Scientist: The target is a cupin type-2 domain-containing protein from bacteria, and this chain may be only one domain of it. Its sequence is: MTVITPARLIVEESPSHAAHEPNRTLWISEAGGLTQFGAFIEVLQPGSRSSLKHWHSAEDEMVYVLEGEITLIEGDAETILRPGDAATFQAGVPVGHCLENRSAKATRCLVVGNRAAVDTITYPDLDRVCHRDRSLPDDIWTNSVGEPAPSLY
The starting binder, a 64-residue minibinder, is: MEQFKGFNKEQLLEVALNVPGGKIGSKMIREKAATMSEEEFRAFVESFSEEPEEQLEWMKRKER

A model of the two together, with the target as the first chain:
């Protein structure tokens, strides 16, 4: 359990068309039985984004580039990250972020984030807020002014 | 596409950019958003509604 070789990673793949490779999440934290934070290697194919642009009220996130060039989108800013570069997203900083692979090759990034008991996830470009309490079975969704709104998922 | 009812063109673009690469590239999606009316772009995005929604489900699992 303490050593996680590549063969022991828990793999989740995006849906894919036969003409392209899927994106992949290679879970280290789940393979090791960790519960207090998530850690995975994200493999993004050309043209793909990691997520909707978002920020967390109570969860820190770190991204470390292992292979390839990835574009960090952060508010209106865009920055190219290369192997050895890291990006950190401190809890409560209200700037939506995501990654996009604008290169011709797959990218690999280590992604780590803690799992807070209570958190809000804001999607500033979509007027949506996810209110999460991990003790409850379901998230509650609102718009930016607190009115009930449909889930993005 | 029901969860995106009422989205304007910019919000639809944000959703559409999550279509996997290789099949429909982000460059082409941005070009369509720039040249089409909102109604035309909505119809374009709806032609891929399965793919954005399926990608979002994969993304949701990452947030566990």
């Amino acid at each position: 359990m303490t050593v996680i070789t590549p063969a022991r990673l828990i793999v989740e793949e995006s849906p894919s068309h036969a003409a392209h490779e899927p994106n992949r999440t290679l879970w280290i934290s789940e393979a090791g039985g960790l519960t207090q934070f998530g850690a995975f290697i994200e493999v993004l194919q050309p043209g793909s984004r990691s997520s909707l642009k978002h920020w967390h009220s109570a969860e820190d996130e770190m991204v470390y580039v292992l292979e390839g060039e990835i574009t960090l989108i952060e508010g209106d800013a865009e920055t190219i990250l290369r192997p050895g570069d890291a990006a950190t997203f401190q809890a409560g900083v209200p700037v939506g972020h995501c990654l996009e692979n604008r290169s011709a090759k797959a990218t690999r990034c280590l992604v780590v984030g803690n799992r807070a008991a209570v958190d809000t996830i804001t999607y500033p470009d979509l007027d949506r807020v996810c209110h999460r309490d991990r003790s409850l079975p379901d998230d509650i969704w609102t718009n930016s002014v607190g009115e009930p709104a449909p889930s993005l998922y | 596409m029901e969860q995106f009812k009422g989205f304007n063109k910019e919000q639809l673009l944000e959703v559409a950019l999550n279509v996997p690469g290789g099949k429909i590239g982000s460059k082409m999606i941005r070009e369509k958003a720039a040249t089409m009316s909102e109604e035309e772009f909505r119809a374009f995005v709806e032609s891929f509604s399965e793919e954005p929604e399926e990608q979002l489900e994969w993304m949701k699992r990452k947030e566990r």
How does it sit?

Colleague: Nothing here rests on measured binding; the structures and the rankings alike are computed. In the model, the binder's helices 1 and 3 do most of the touching. Near the start of the chain, F7 and Q11 lie on the target's L126. In helix 1, E14 forms a salt bridge with the target's R49, and N18 rests on its L52. In helix 2, R30 pairs with the target's E100. In helix 3, W58 covers the target's E13 and S14, L56 and K60 meet its Y153, R61 pairs with its E12, and K62 with its E42. R64, in the tail, reaches the target's E12 and E30.

Scientist: Take N18D first, in helix 1. What does the mutant do?

Colleague: It ranks worse, so the starting design remains the running best. The contacts at the site don't explain this: D18 still packs on the target's L52, adds S51, and its side chain hydrogen-bonds to L52's backbone. Elsewhere, though, E14 loses its salt bridge with the target's R49.

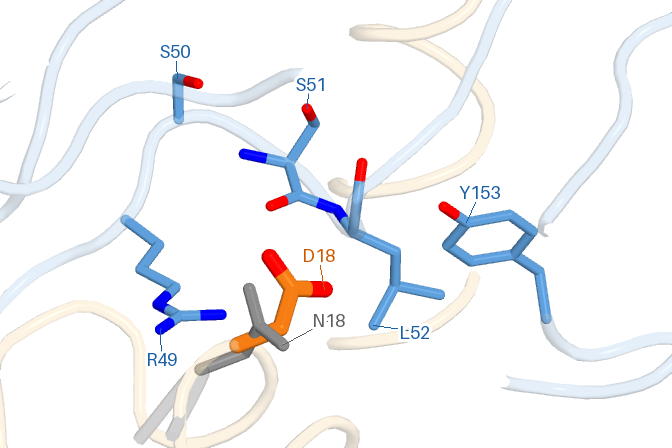
N18D, with the old side chain in gray, the new one in orange and the target's R49, S50, S51, L52 and Y153 in blue. Each close-up shows one of several predicted models, with close polar atoms joined by dashes; a bond that most other predictions lack is treated as absent in the text.

Scientist: And R61K, near the end of helix 3?

Colleague: It ranks about the same, and the running best stands. R61 holds a salt bridge with the target's E12; K61 only grazes E12 and W27. That bond apparently counts for little in the ranking.

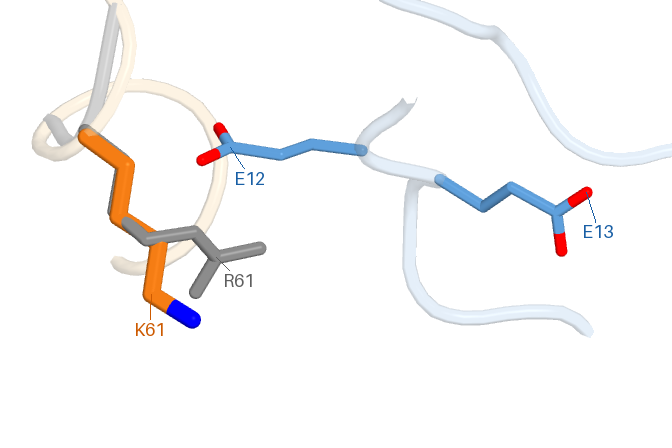
R61K beside the target's E12 and E13.

Scientist: Next is N18M/A33S, with one substitution in helix 1 and one in helix 2.

Colleague: This mutant ranks better and becomes the running best. M18 keeps the target's L52 and also packs on R49 and S51, where N18 touched L52 alone. Residue 33 has no steady target contact before or after. A longer, greasier side chain plausibly suits position 18, but the two substitutions are never separated.

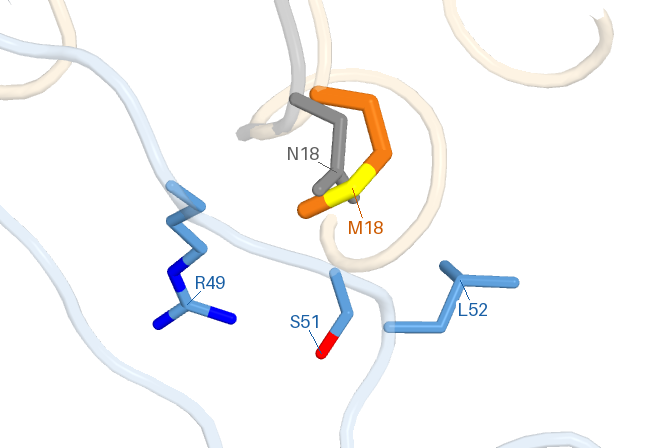
N18M beside the target's R49, S51 and L52.

Scientist: With those two carried forward, what about E14K?

Colleague: It ranks worse. E14 pairs with the target's R49, hydrogen-bonds through its side chain to K53's backbone and packs on L126. K14 keeps L126 and gains a salt bridge with the target's D125, but gives up R49 and K53. The likely reason is charge: a lysine has nothing to offer those two basic residues.

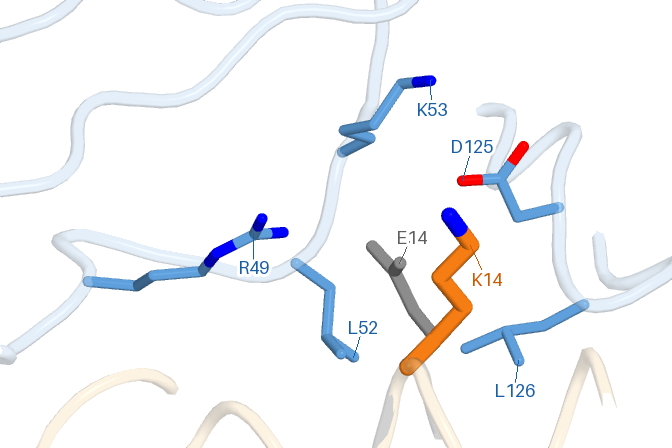
E14K beside the target's R49, L52, K53, D125 and L126.

Scientist: What if position 14 stays acidic, in E14D/K60H?

Colleague: That also ranks worse. D14 loses the links to the target's R49 and K53 and the packing on L126, and is left close to D125, a like charge. H60, in helix 3, still packs on the target's Y153, as K60 does. Aspartate is shorter than glutamate, which may be why the contacts go, though K60H could share the blame.

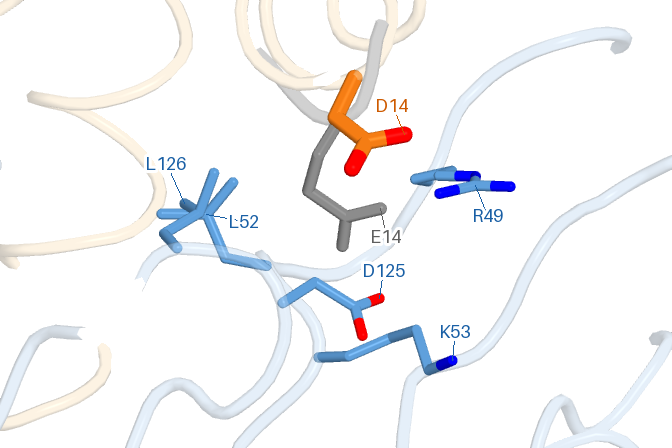
E14D beside the target's R49, L52, K53, D125 and L126.

Scientist: F7E, in the loop before helix 1?

Colleague: It ranks far worse. F7 packs on the target's L126; E7 leaves it and forms a salt bridge with R128 instead. The new bond doesn't make up for the loss, presumably because a charged side chain is a poor partner for a greasy patch.

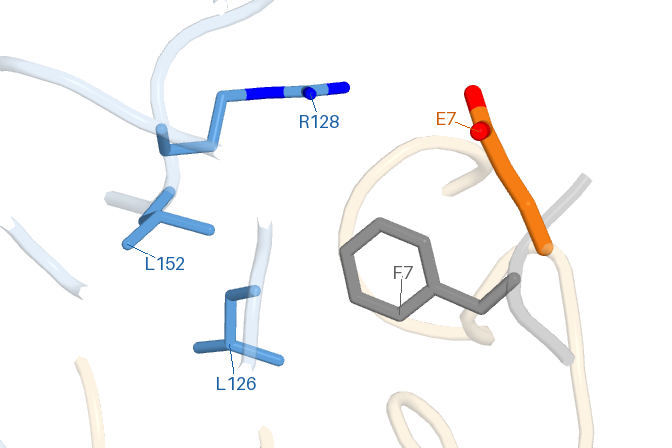
F7E beside the target's L126, R128 and L152.

Scientist: Now L56F/R61A, both in helix 3.

Colleague: The pair ranks about the same, so the running best is unchanged. F56 keeps the target's L52 and Y153 and adds L152, while A61 gives up the salt bridge with E12. A gain and a loss may cancel, or neither may matter much; R61K also ranks level without that bridge.

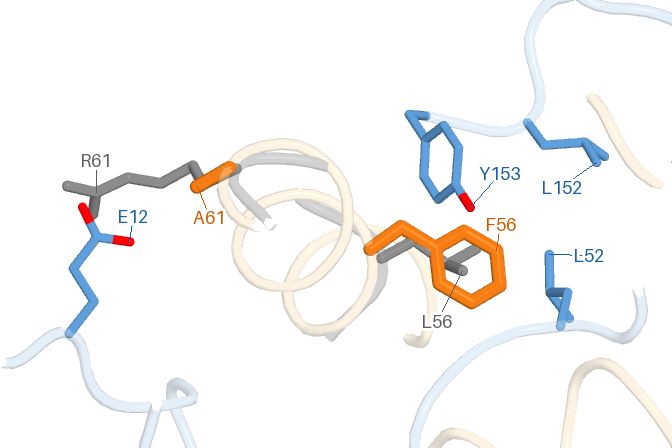
L56F/R61A beside the target's E12, L52, L152 and Y153.

Scientist: P52L, early in helix 3?

Colleague: It ranks far better and joins the running best. Yet neither P52 nor L52 of the binder has a steady target contact, and several contacts elsewhere drop out, so the interface doesn't explain the gain. The benefit may lie within the binder, since leucine generally suits a helix better than proline does.

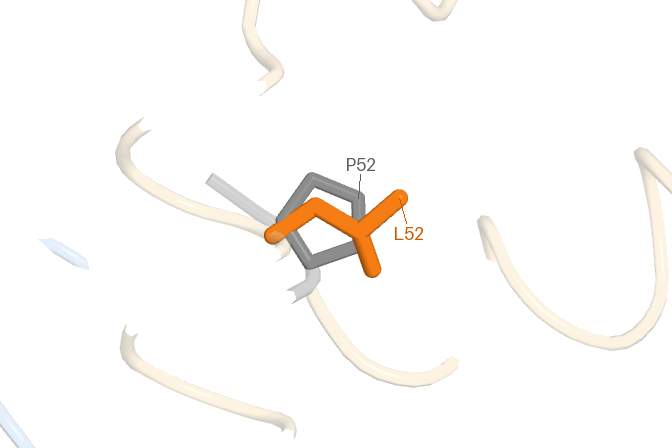
P52L, with no target residue close enough to be drawn.

Scientist: On that new running best, W58S/K60L?

Colleague: It ranks worse. W58 packs on the target's E13, S14, P15 and T25; S58 keeps only P15. L60 holds Y153 and adds L152. Serine is probably too small to cover what tryptophan covers, but the pair leaves K60L's share open.

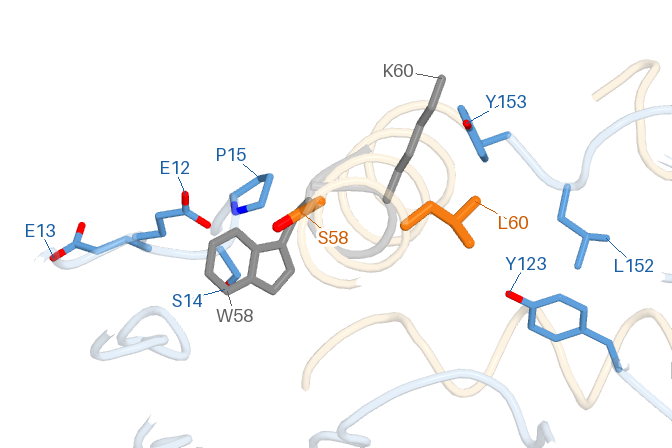
W58S/K60L beside the target's E12, E13, S14, P15, Y123, L152 and Y153.

Scientist: E14P/R64I, in helix 1 and the tail?

Colleague: Worse again. P14 merely brushes the target's R49, L52 and L126, losing E14's ties to K53. I64 packs on F40 but drops R64's salt bridges with E12 and E30. Both substitutions remove a charge that has opposite charges to meet, and either could be costly.

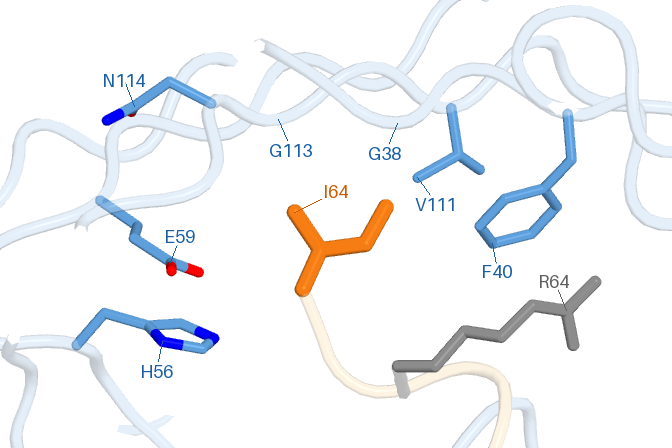
R64I, with the old binder laid onto the new pose, beside the target's G38, F40, H56, E59, V111, G113 and N114.

Scientist: And M59K/R61K, in helix 3?

Colleague: That mutant ranks about the same, and the running best stays put. M59 packs on the target's S50 and S51; K59 keeps S50, and its side chain hydrogen-bonds to the backbone of R49 and S50. Residue 61 has no steady contact in either version. At 59, polar bonds seem able to stand in for packing.

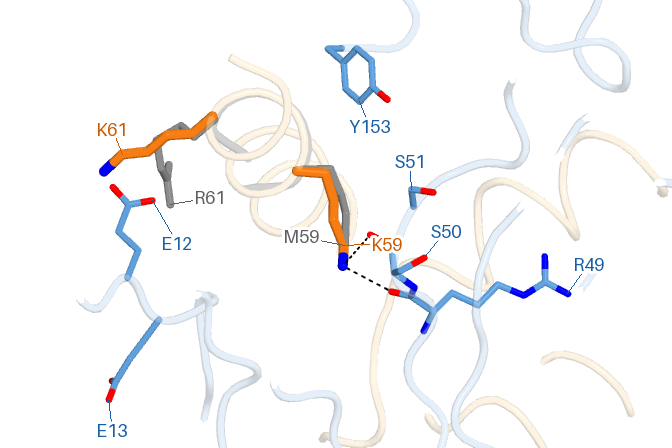
M59K/R61K beside the target's E12, E13, R49, S50, S51 and Y153.

Scientist: Q3I/R64F puts a ring in the tail. What follows?

Colleague: It ranks worse, even though F64 packs widely, on the target's W27, G38, F40, V111, V112 and G113. It loses R64's salt bridges with E12 and E30, and added greasy contact seems not to repay them. I3 barely meets the target, much like Q3, but its part can't be ruled out.

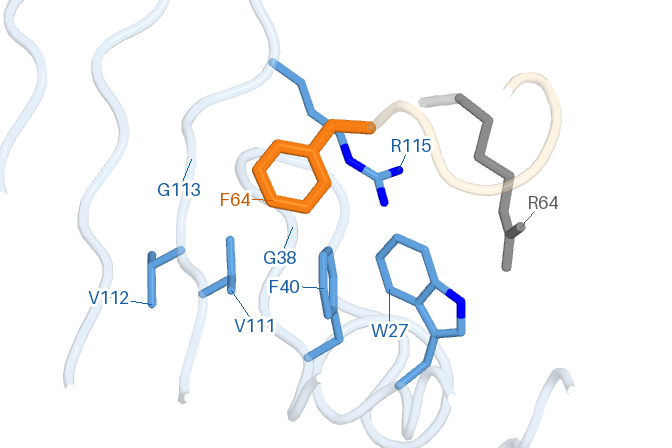
R64F beside the target's W27, G38, F40, V111, V112, G113 and R115.

Scientist: Q11D/L56V?

Colleague: This one ranks far worse. The direct contacts hardly move: residue 11 stays on the target's L126 and residue 56 on Y153, while M18 loses R49 and S51. An added negative charge near the target's D125 and D127 is one possible reason; the smaller side chain at 56 is another.

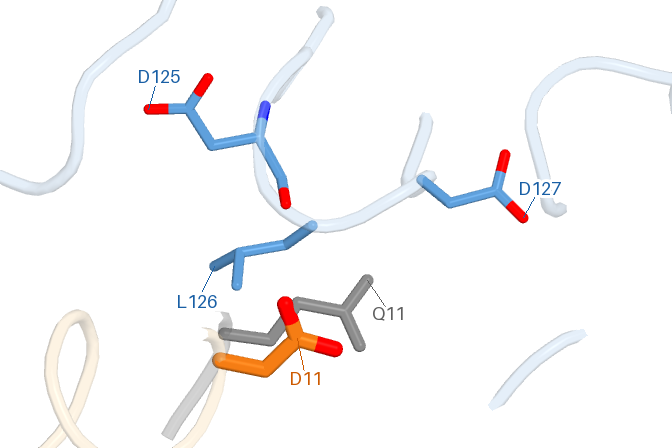
Q11D beside the target's D125, L126 and D127.

Scientist: I24A/K60R, in helices 2 and 3?

Colleague: It ranks better and becomes the running best. Residue 24 has no steady target contact either way, and R60 packs on the target's Y153 just as K60 does. Next to position 24, K23 now packs on the target's P46, and its side chain hydrogen-bonds to R102's backbone. The contacts can't say which substitution earns the gain.

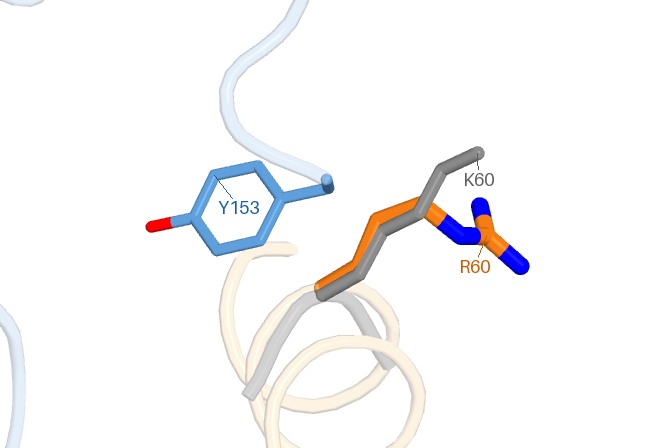
K60R beside the target's Y153.

Scientist: With those two included, Q3M/L56A?

Colleague: It ranks worse. Q3's backbone hydrogen bond to the target's R128 disappears, and M3 makes only loose contact. A56 still packs on Y153, but F7 loses L152 and M18 loses R49 and S51. Alanine offers less greasy surface than leucine, a plausible cost that Q3M may share.

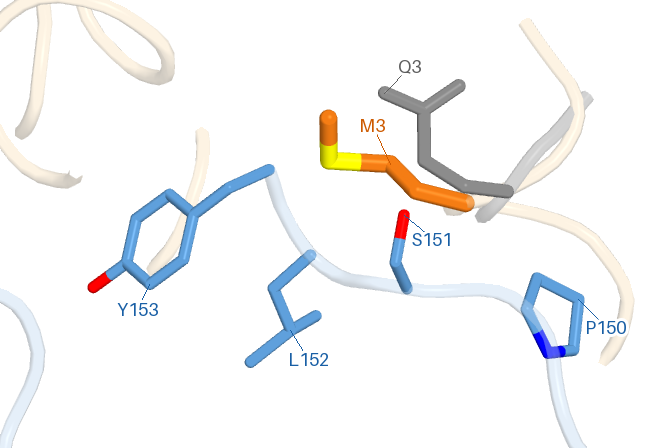
Q3M beside the target's P150, S151, L152 and Y153.

Scientist: V15T/Q55I, in helices 1 and 3?

Colleague: Far worse. T15 still packs on the target's L126, and I55 packs on P15, which Q55 only grazes. Meanwhile Q3, F4 and Q11 lose their contacts with R128, L152 and D125. Threonine's polar group may sit poorly against L126, but Q55I is not tested apart from it.

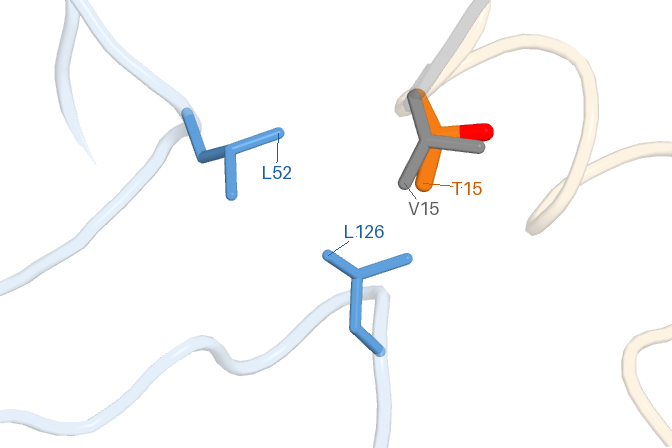
V15T beside the target's L52 and L126.

Scientist: Q3I/M18F?

Colleague: It ranks worse. F18 packs on the same target residues as M18, namely R49, S51 and L52. I3 packs on L152 but loses the backbone bond to R128, while F4 and F7 both come off L152. Perhaps the stiffer, bulkier ring fits less easily at 18, though Q3I is just as much a suspect.

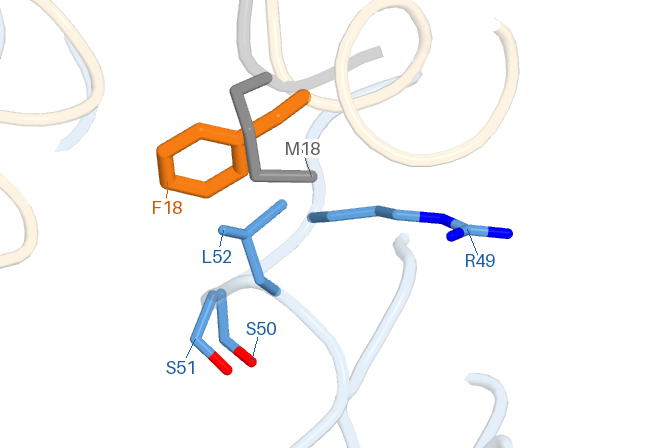
M18F beside the target's R49, S50, S51 and L52.

Scientist: E54D, in helix 3?

Colleague: No real change in rank, so the running best keeps E54. D54 still packs on the target's P15 and adds a side-chain hydrogen bond to H17. Either acid appears to serve here.

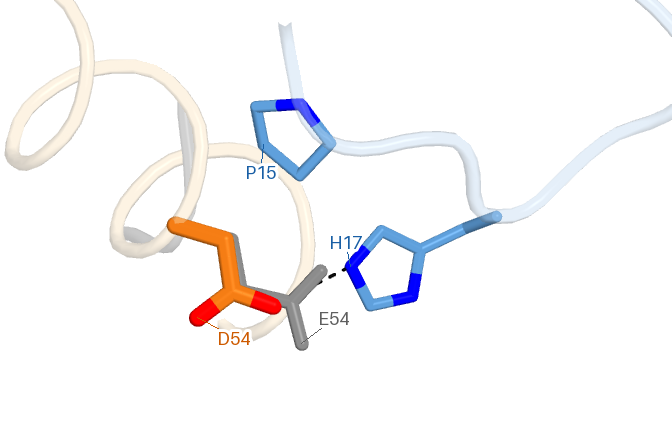
E54D beside the target's P15 and H17.

Scientist: And G21S/E51H?

Colleague: Level once more, and the running best is kept. Residue 21 scarcely touches the target's H20 in either form, and residue 51 packs on H17 in both. With the contacts so alike, a flat result is unsurprising.

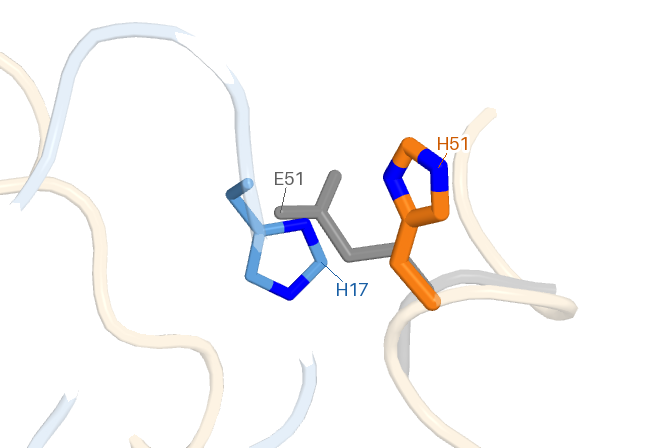
E51H beside the target's H17.

Scientist: So which design comes out on top overall?

Colleague: The one from I24A/K60R, which also carries N18M/A33S and P52L. It ranks far better than the starting design, and its pose is modelled with confidence. Its sequence is: MEQFKGFNKEQLLEVALMVPGGKAGSKMIREKSATMSEEEFRAFVESFSEELEEQLEWMRRKER

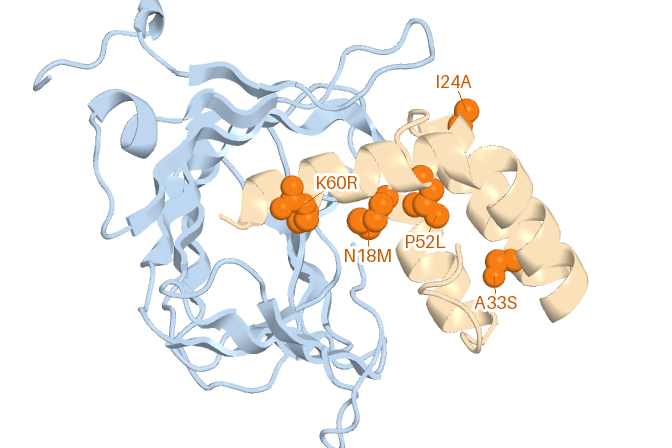
The whole final complex, with the target in pale blue, the binder in pale orange and the side chains that differ from the start as orange spheres.

Scientist: What does this target want from a binder, then?

Colleague: The predictions favor a greasy start to the interface. F7 belongs on the target's L126 and L152, and a charge there is the clearest thing to avoid. V15 and Q11 meet L126 too; threonine at 15 and aspartate at 11 appear only in poorly ranked pairs.

Position 14 wants glutamate, near the target's R49 and K53. Lysine ranks worse by itself, aspartate and proline in pairs. At 18, methionine is favored over asparagine, though it arrives with A33S; aspartate ranks below asparagine.

In helix 3, keep a broad ring at 58, a sizeable greasy side chain at 56 and arginine at 60 against Y153, all with the doubt that paired substitutions leave. Arginine at 64 answers the target's E12 and E30, and both greasy replacements sit in pairs that rank worse. Positions 54, 59 and 61 look forgiving.

Finally, look beyond the interface: P52L, alone and away from the target, brings the largest single predicted gain.